Student: How does a small binder hold a site where exposed aromatic rings lie close to charged and polar side chains? The target is a putative phospholipid-binding domain protein from Photobacterium.

Target sequence: MRWLTRLLIAFVFVLQGCSSFSTQDPRDVEQHWDDQKIEMDIAGMANSRQFTRTTSINSVSLDGNVLLIGQVTSPTVKEQFAQQVRHIANVEHIYNQLEVRPLLGFGDISYDAWLTTKVKSQLIASKQLTGAVIKVISEGGRVYLLGYVTPHQGEVAISIARNVGGVQKVITLFKQNPKS

Starting binder, a 64-residue minibinder: DDDDDDDEEDDEAVEIVLGYLAGLSEEEREEYFMDLKKKMMQRRFARIYRRVKEEWARRFEAAQ

Predicted structure:
Amino acid sequence: MRWLTRLLIAFVFVLQGCSSFSTQDPRDVEQHWDDQKIEMDIAGMANSRQFTRTTSINSVSLDGNVLLIGQVTSPTVKEQFAQQVRHIANVEHIYNQLEVRPLLGFGDISYDAWLTTKVKSQLIASKQLTGAVIKVISEGGRVYLLGYVTPHQGEVAISIARNVGGVQKVITLFKQNPKS
Amino acid sequence: DDDDDDDEEDDEAVEIVLGYLAGLSEEEREEYFMDLKKKMMQRRFARIYRRVKEEWARRFEAAQ
Repeated sequence: MRWLTRLLIAFVFVLQGCSSFSTQDPRDVEQHWDDQKIEMDIAGMANSRQFTRTTSINSVSLDGNVLLIGQVTSPTVKEQFAQQVRHIANVEHIYNQLEVRPLLGFGDISYDAWLTTKVKSQLIASKQLTGAVIKVISEGGRVYLLGYVTPHQGEVAISIARNVGGVQKVITLFKQNPKS
Repeated sequence: DDDDDDDEEDDEAVEIVLGYLAGLSEEEREEYFMDLKKKMMQRRFARIYRRVKEEWARRFEAAQ
């Protein structure tokens, strides 16, 4: 077994924990951890035996404000899923944008993961976005940006996301930076 | 029968992932897998991830 394989396994494990610790605001570490746990719980629920054949769901949580996007096979599944998300610890609000339509295939899911990755990478590289809190999620070639930004940071983030090849649409759910 | 459709779907999935990984930095690859992991059953992700790592090593490490 090559040492690169061992490093990759350890690196993936460490990244899930360490990326939360390099934030610029220490009190956001616990809030980021709570949001990450909400997102992971939603992913586990969507891929459970109960929902895996009737949902294709992605989510992002920011301070317990949960955006649900993706596909479900019926209105009943849409409501059932959202009701279970309400019981997850620290969920404050649910923005249910799930659509009743056929589930995305692996090619589209993989493409959306690639889009999210490229957009995140380019946002992180921008010095104009220092101090901004931006979450990225993609679905069906559409990129959603959520976070706390100034108006200028919002314009920069939209421009960066739109310039990633293959992005069909950028949708923003920005809030003004809080005073503190 | 011995073979099922999951094996053929996994073969296609592995090739799709390898195609995307080739244009990603090492840091980007980890982010890609974290996002992809959220979107499928854990057992299927583990199978695809293992096969992608093995094939990546064979194609790109052997080519160096």

Tutor: It has to cover the rings without leaving buried polar groups unpartnered. All structures and outcomes here are computed, with no experimental confirmation. Each round makes replacements in the incumbent, the best binder so far, and is judged against it.

Student: Do E26M, E28R, E30S and E61H tend to improve or spoil binding?

Tutor: They spoil predicted binding badly, leaving no reliable pose. Of these binder residues, only E28, on helix 2, has steady contacts: a salt bridge to target K118, a hydrogen bond to S121 and packing against T117. Arginine could repel that lysine, though four replacements share the blame.

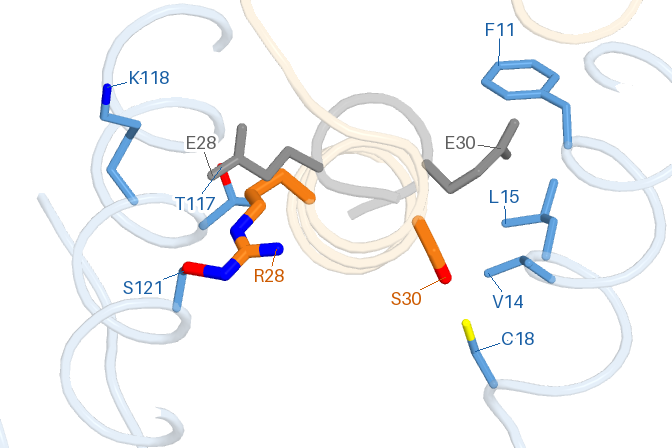
E28R and E30S near target T117, K118 and S121, with old side chains gray, new ones orange and target residues blue. In every panel, a dashed line is a polar contact in that particular model; the text goes by what most predictions agree on, which may be fewer bonds.

Student: Do A13L and E30R push affinity up or down?

Tutor: Far down, by prediction, with no dependable pose. Binder A13, on helix 1, rests against target F106, while E30 has no lasting partner. The contacts don't reveal which replacement matters.

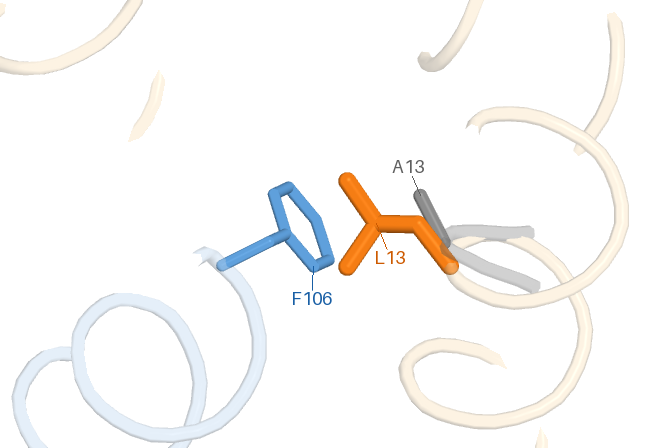
A13L beside target F106, overlaid on the earlier pose.

Student: Do E28N and K39N weaken or strengthen the grip?

Tutor: They greatly weaken the modelled grip, and the placement becomes uncertain. Asparagine cannot form E28's salt bridge, and may be too short to reach target N58 and I109 as binder K39 does.

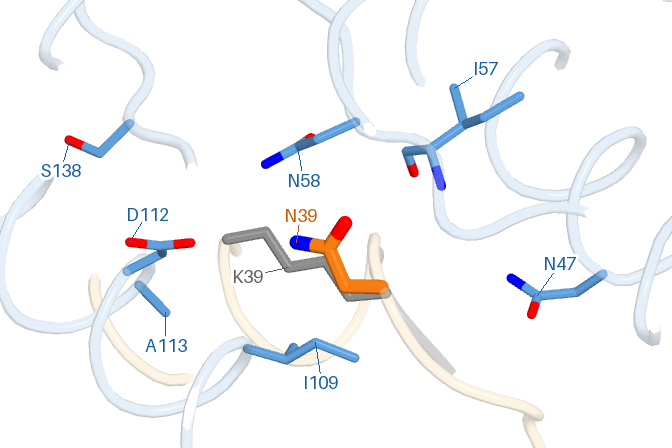
K39N near target N58 and I109.

Student: Are K39R and M41Q harmful or helpful?

Tutor: Helpful, the predictions say, so this becomes the incumbent. Binder R39 keeps lysine's contacts, adds target D112 and A113, and hydrogen-bonds to the backbone of S138. In the following loop, M41 lay against target T52, whereas Q41 only grazes it and N47. Arginine's broad hydrogen-bonding tip plausibly helps, but its effect isn't isolated.

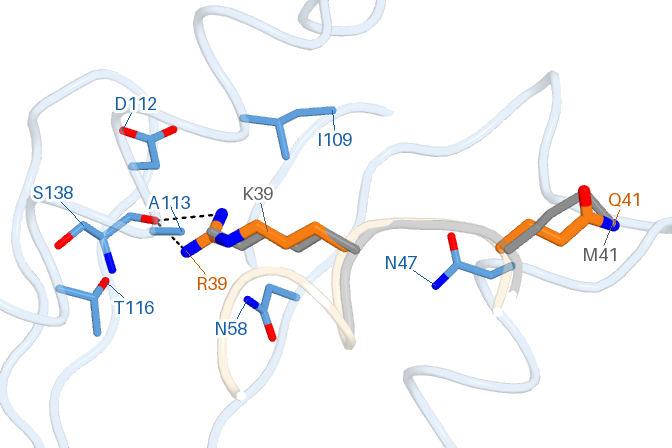
K39R and M41Q among target N47, N58, I109, D112 and S138.

Student: F45Q and A62L: keep or toss?

Tutor: Toss; predicted binding worsens sharply, with no trustworthy pose. Neither helix 3 position touches the target steadily in the incumbent, so contacts don't explain it.

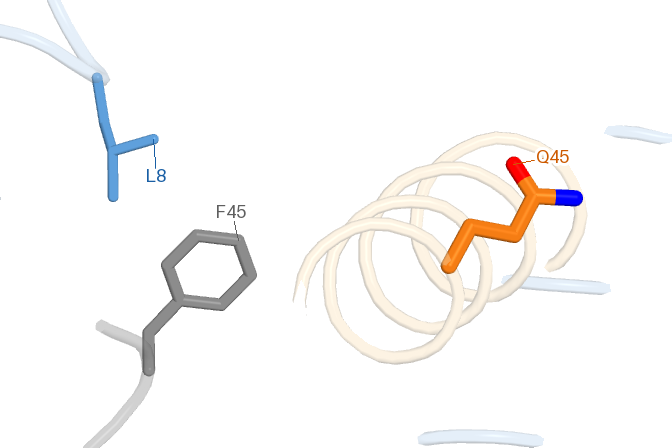
F45Q near target L8, overlaid on the earlier pose.

Student: Do Y32I, R39Y, A46L and I48V improve or spoil binding?

Tutor: They are expected to spoil it severely, and no clear pose emerges. Binder Y32 lies across target A113, W114 and T117 and hydrogen-bonds to S110; isoleucine lacks both ring and hydroxyl. R39's bond to target S138 and I48's contact with F106 are also at stake, while binder A46 has no steady contact.

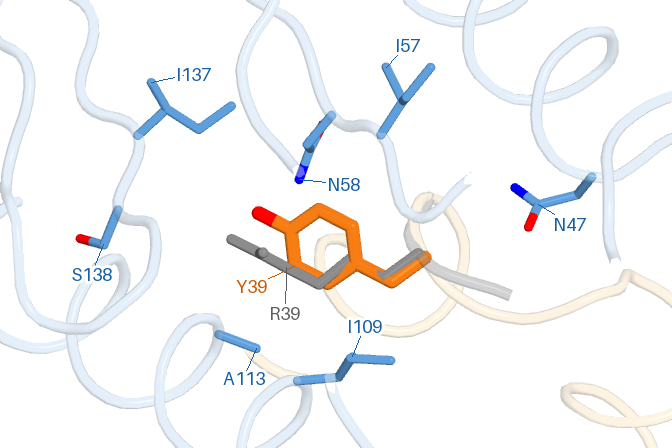
R39Y near target N58, I109 and S138, overlaid on the earlier pose.

Student: Do A13F and E31N send affinity up or down?

Tutor: Steeply down in the model, which finds no convincing pose. Phenylalanine might crowd target F106, and asparagine gives up binder E31's salt bridge to target K120.

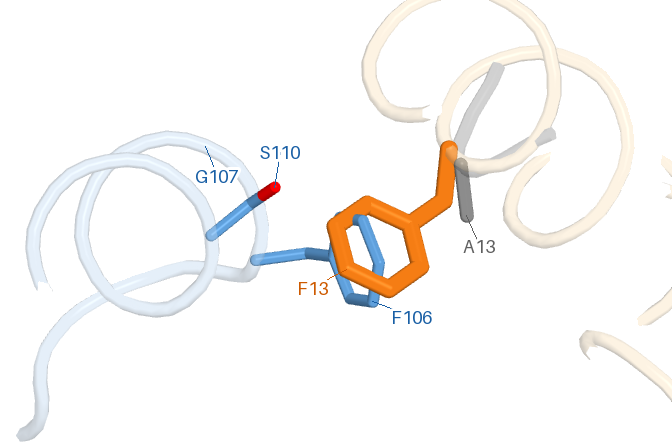
A13F near target F106, G107 and S110, overlaid on the earlier pose.

Student: Do E28G and F45M weaken or strengthen the hold?

Tutor: They weaken the predicted hold greatly. Glycine loses the bonds to target K118 and S121 and only brushes T117. The binder shifts, and Y32 loses its hydrogen bond to target S110. Binder M45 newly meets target F106 and I109, apparently without compensating.

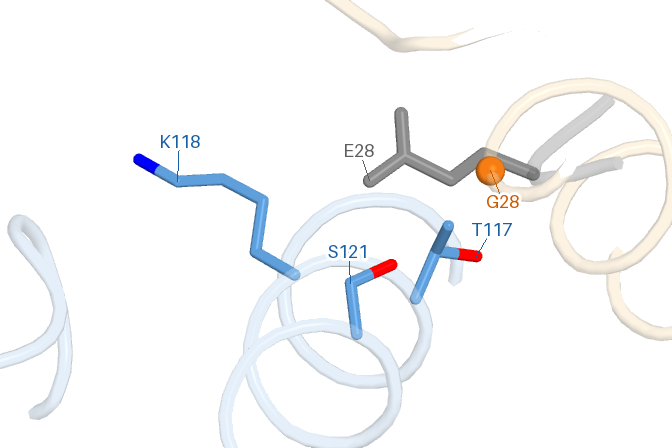
E28G near target T117, K118 and S121.

Student: Are L24M, D35T, K37R and Q41M harmful or helpful?

Tutor: Harmful, by prediction. Binder M24 still covers target W114, T35 still meets A113 and T116, and position 37 stays unengaged. Binder M41 gains contact with target M40 and a backbone hydrogen bond to N47. But the pose moves, and binder R39 trades target D112, A113 and S138 for a hydrogen bond to S56, possibly a poor exchange.

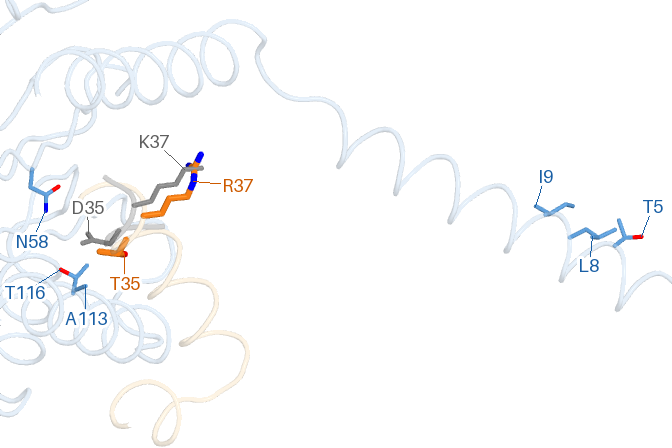
D35T and K37R, with target N58, A113 and T116.

Student: A13L, D35I, Q42T and F45Q: keep or toss?

Tutor: Keep; predicted binding improves, giving a new incumbent. Binder L13 retains the contact with target F106, Q45 gains one, and T42 now skims T52. Binder I35 replaces a charge against target A113 and T116 with hydrocarbon, which probably suits those small neighbors. The pose shifts: binder I16 leaves F106, and Y32 now bonds to target S110's backbone.

A13L and F45Q each appeared in a much poorer variant earlier, so their partners or the background seem to matter.

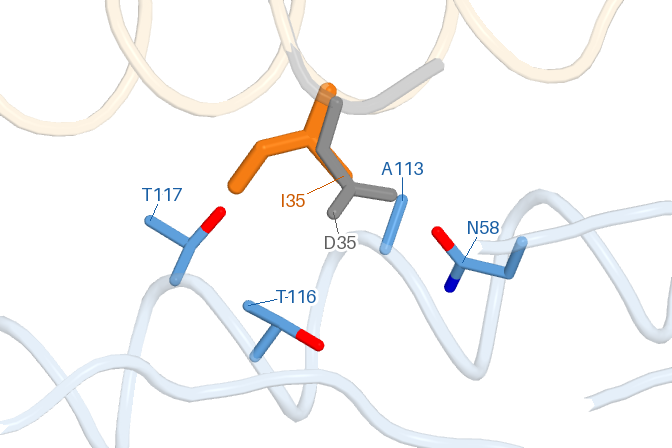
D35I near target A113, T116 and T117.

Student: Do Y20E, E28K, L36N and M40Q improve or spoil binding?

Tutor: They spoil computed binding badly, and no pose is credible. Binder Y20 covers target S110, Y111 and W114, L36 meets I109, S110 and A113, and M40 meets F106. More polar side chains probably fit these surfaces poorly, and E28K reverses the charge facing target K118.

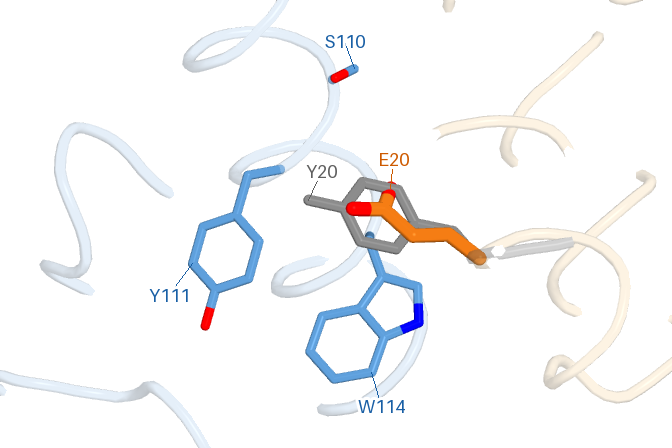
Y20E near target S110, Y111 and W114, overlaid on the earlier pose.

Student: Do L21M and F33L move affinity up or down?

Tutor: A long way down, as modelled. Neither position holds the target before or after, yet binder L24 loses contact with target T117, E31 its packing against K120, and Q41 a hydrogen bond to T55. Perhaps the originals brace the binder's fold.

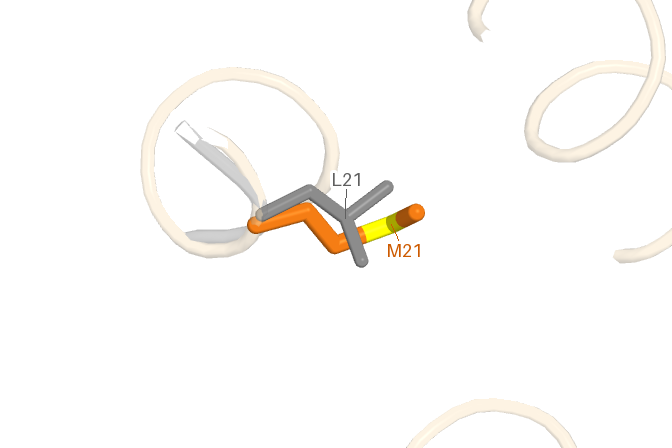
L21M, with the old binder overlaid on the new pose and no target residue close enough to draw.

Student: Do D1S and K37G weaken or strengthen the grip?

Tutor: Neither; the predicted grip is essentially unchanged, and the incumbent stays. Old and new residues alike lack steady target contacts.

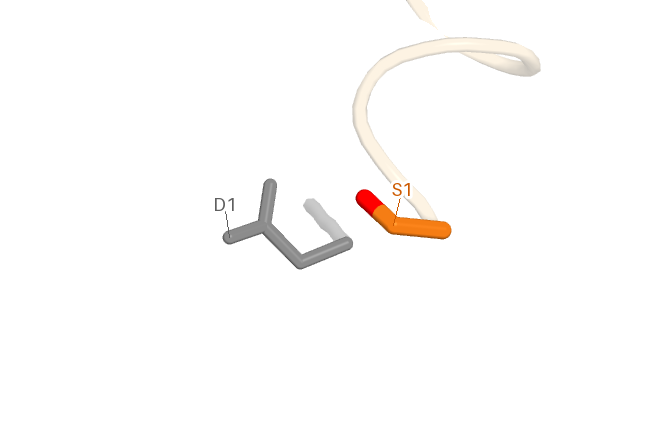
D1S, with no target residue close enough to draw.

Student: Are L13V, E28D, Y32R and L36I harmful or helpful?

Tutor: Very harmful in the prediction, with no settled pose. All four alter contacting residues. Aspartate keeps the charge but may fall short of target K118, arginine removes the ring beside W114, and the branched valine and isoleucine may fit F106 and I109 less well.

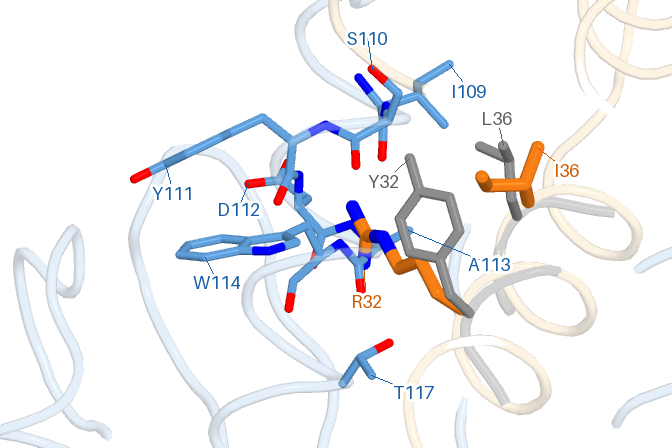
Y32R and L36I near target I109, S110, A113 and W114, overlaid on the earlier pose.

Student: Y32F and R39S: keep or toss?

Tutor: Toss; expected binding falls sharply, and the pose is unreliable. Phenylalanine lacks the hydroxyl that bonds to target S110's backbone. Serine probably cannot reach target S56 and the I57 backbone, the incumbent R39's hydrogen-bond partners. Either loss could matter.

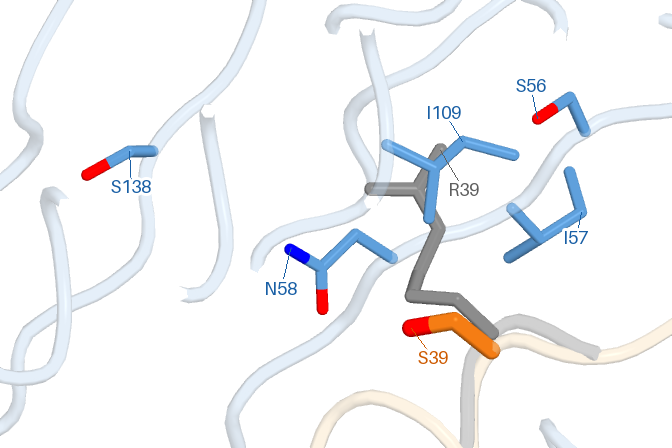
R39S near target S56, I57 and N58, overlaid on the earlier pose.

Student: Which design is best overall?

Tutor: The one from round ten, carrying A13L, D35I, K39R, M41Q, Q42T and F45Q. It has a confidently modelled interface and far better predicted binding than the start.

Final sequence: DDDDDDDEEDDELVEIVLGYLAGLSEEEREEYFMILKKRMQTRRQARIYRRVKEEWARRFEAAQ

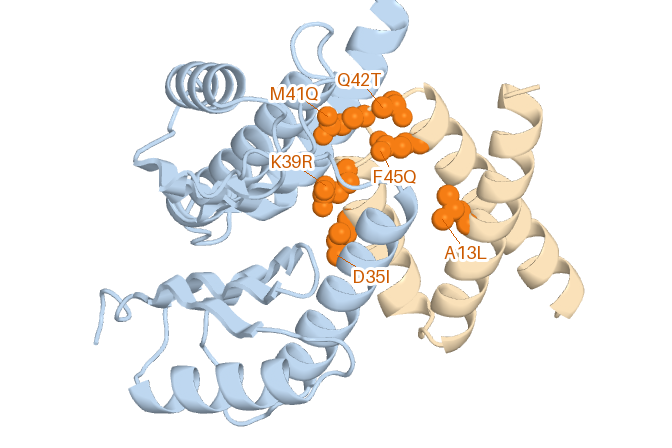
The final complex, target pale blue and binder pale orange, with side chains changed from the start as orange spheres.

Student: What does this target want from a binder?

Tutor: The predictions favor mostly nonpolar cover with polar anchors alongside, though grouped replacements leave individual roles uncertain. Binder L13, V17, M40, Q45 and I48 surround target F106; Y20, L24 and Y32 cover W114; and I35 and L36 meet A113. Binder glutamates 28 and 31 pair with target K118 and K120, and K38 with target E39. At 32 the predictions favor tyrosine, at 39 arginine, and at 41 glutamine, which hydrogen-bonds around target T55.

They argue against shortening or reversing the glutamates, making 20, 36 and 40 polar, or assuming that binder L21 and F33 are free to change because they lack target contacts.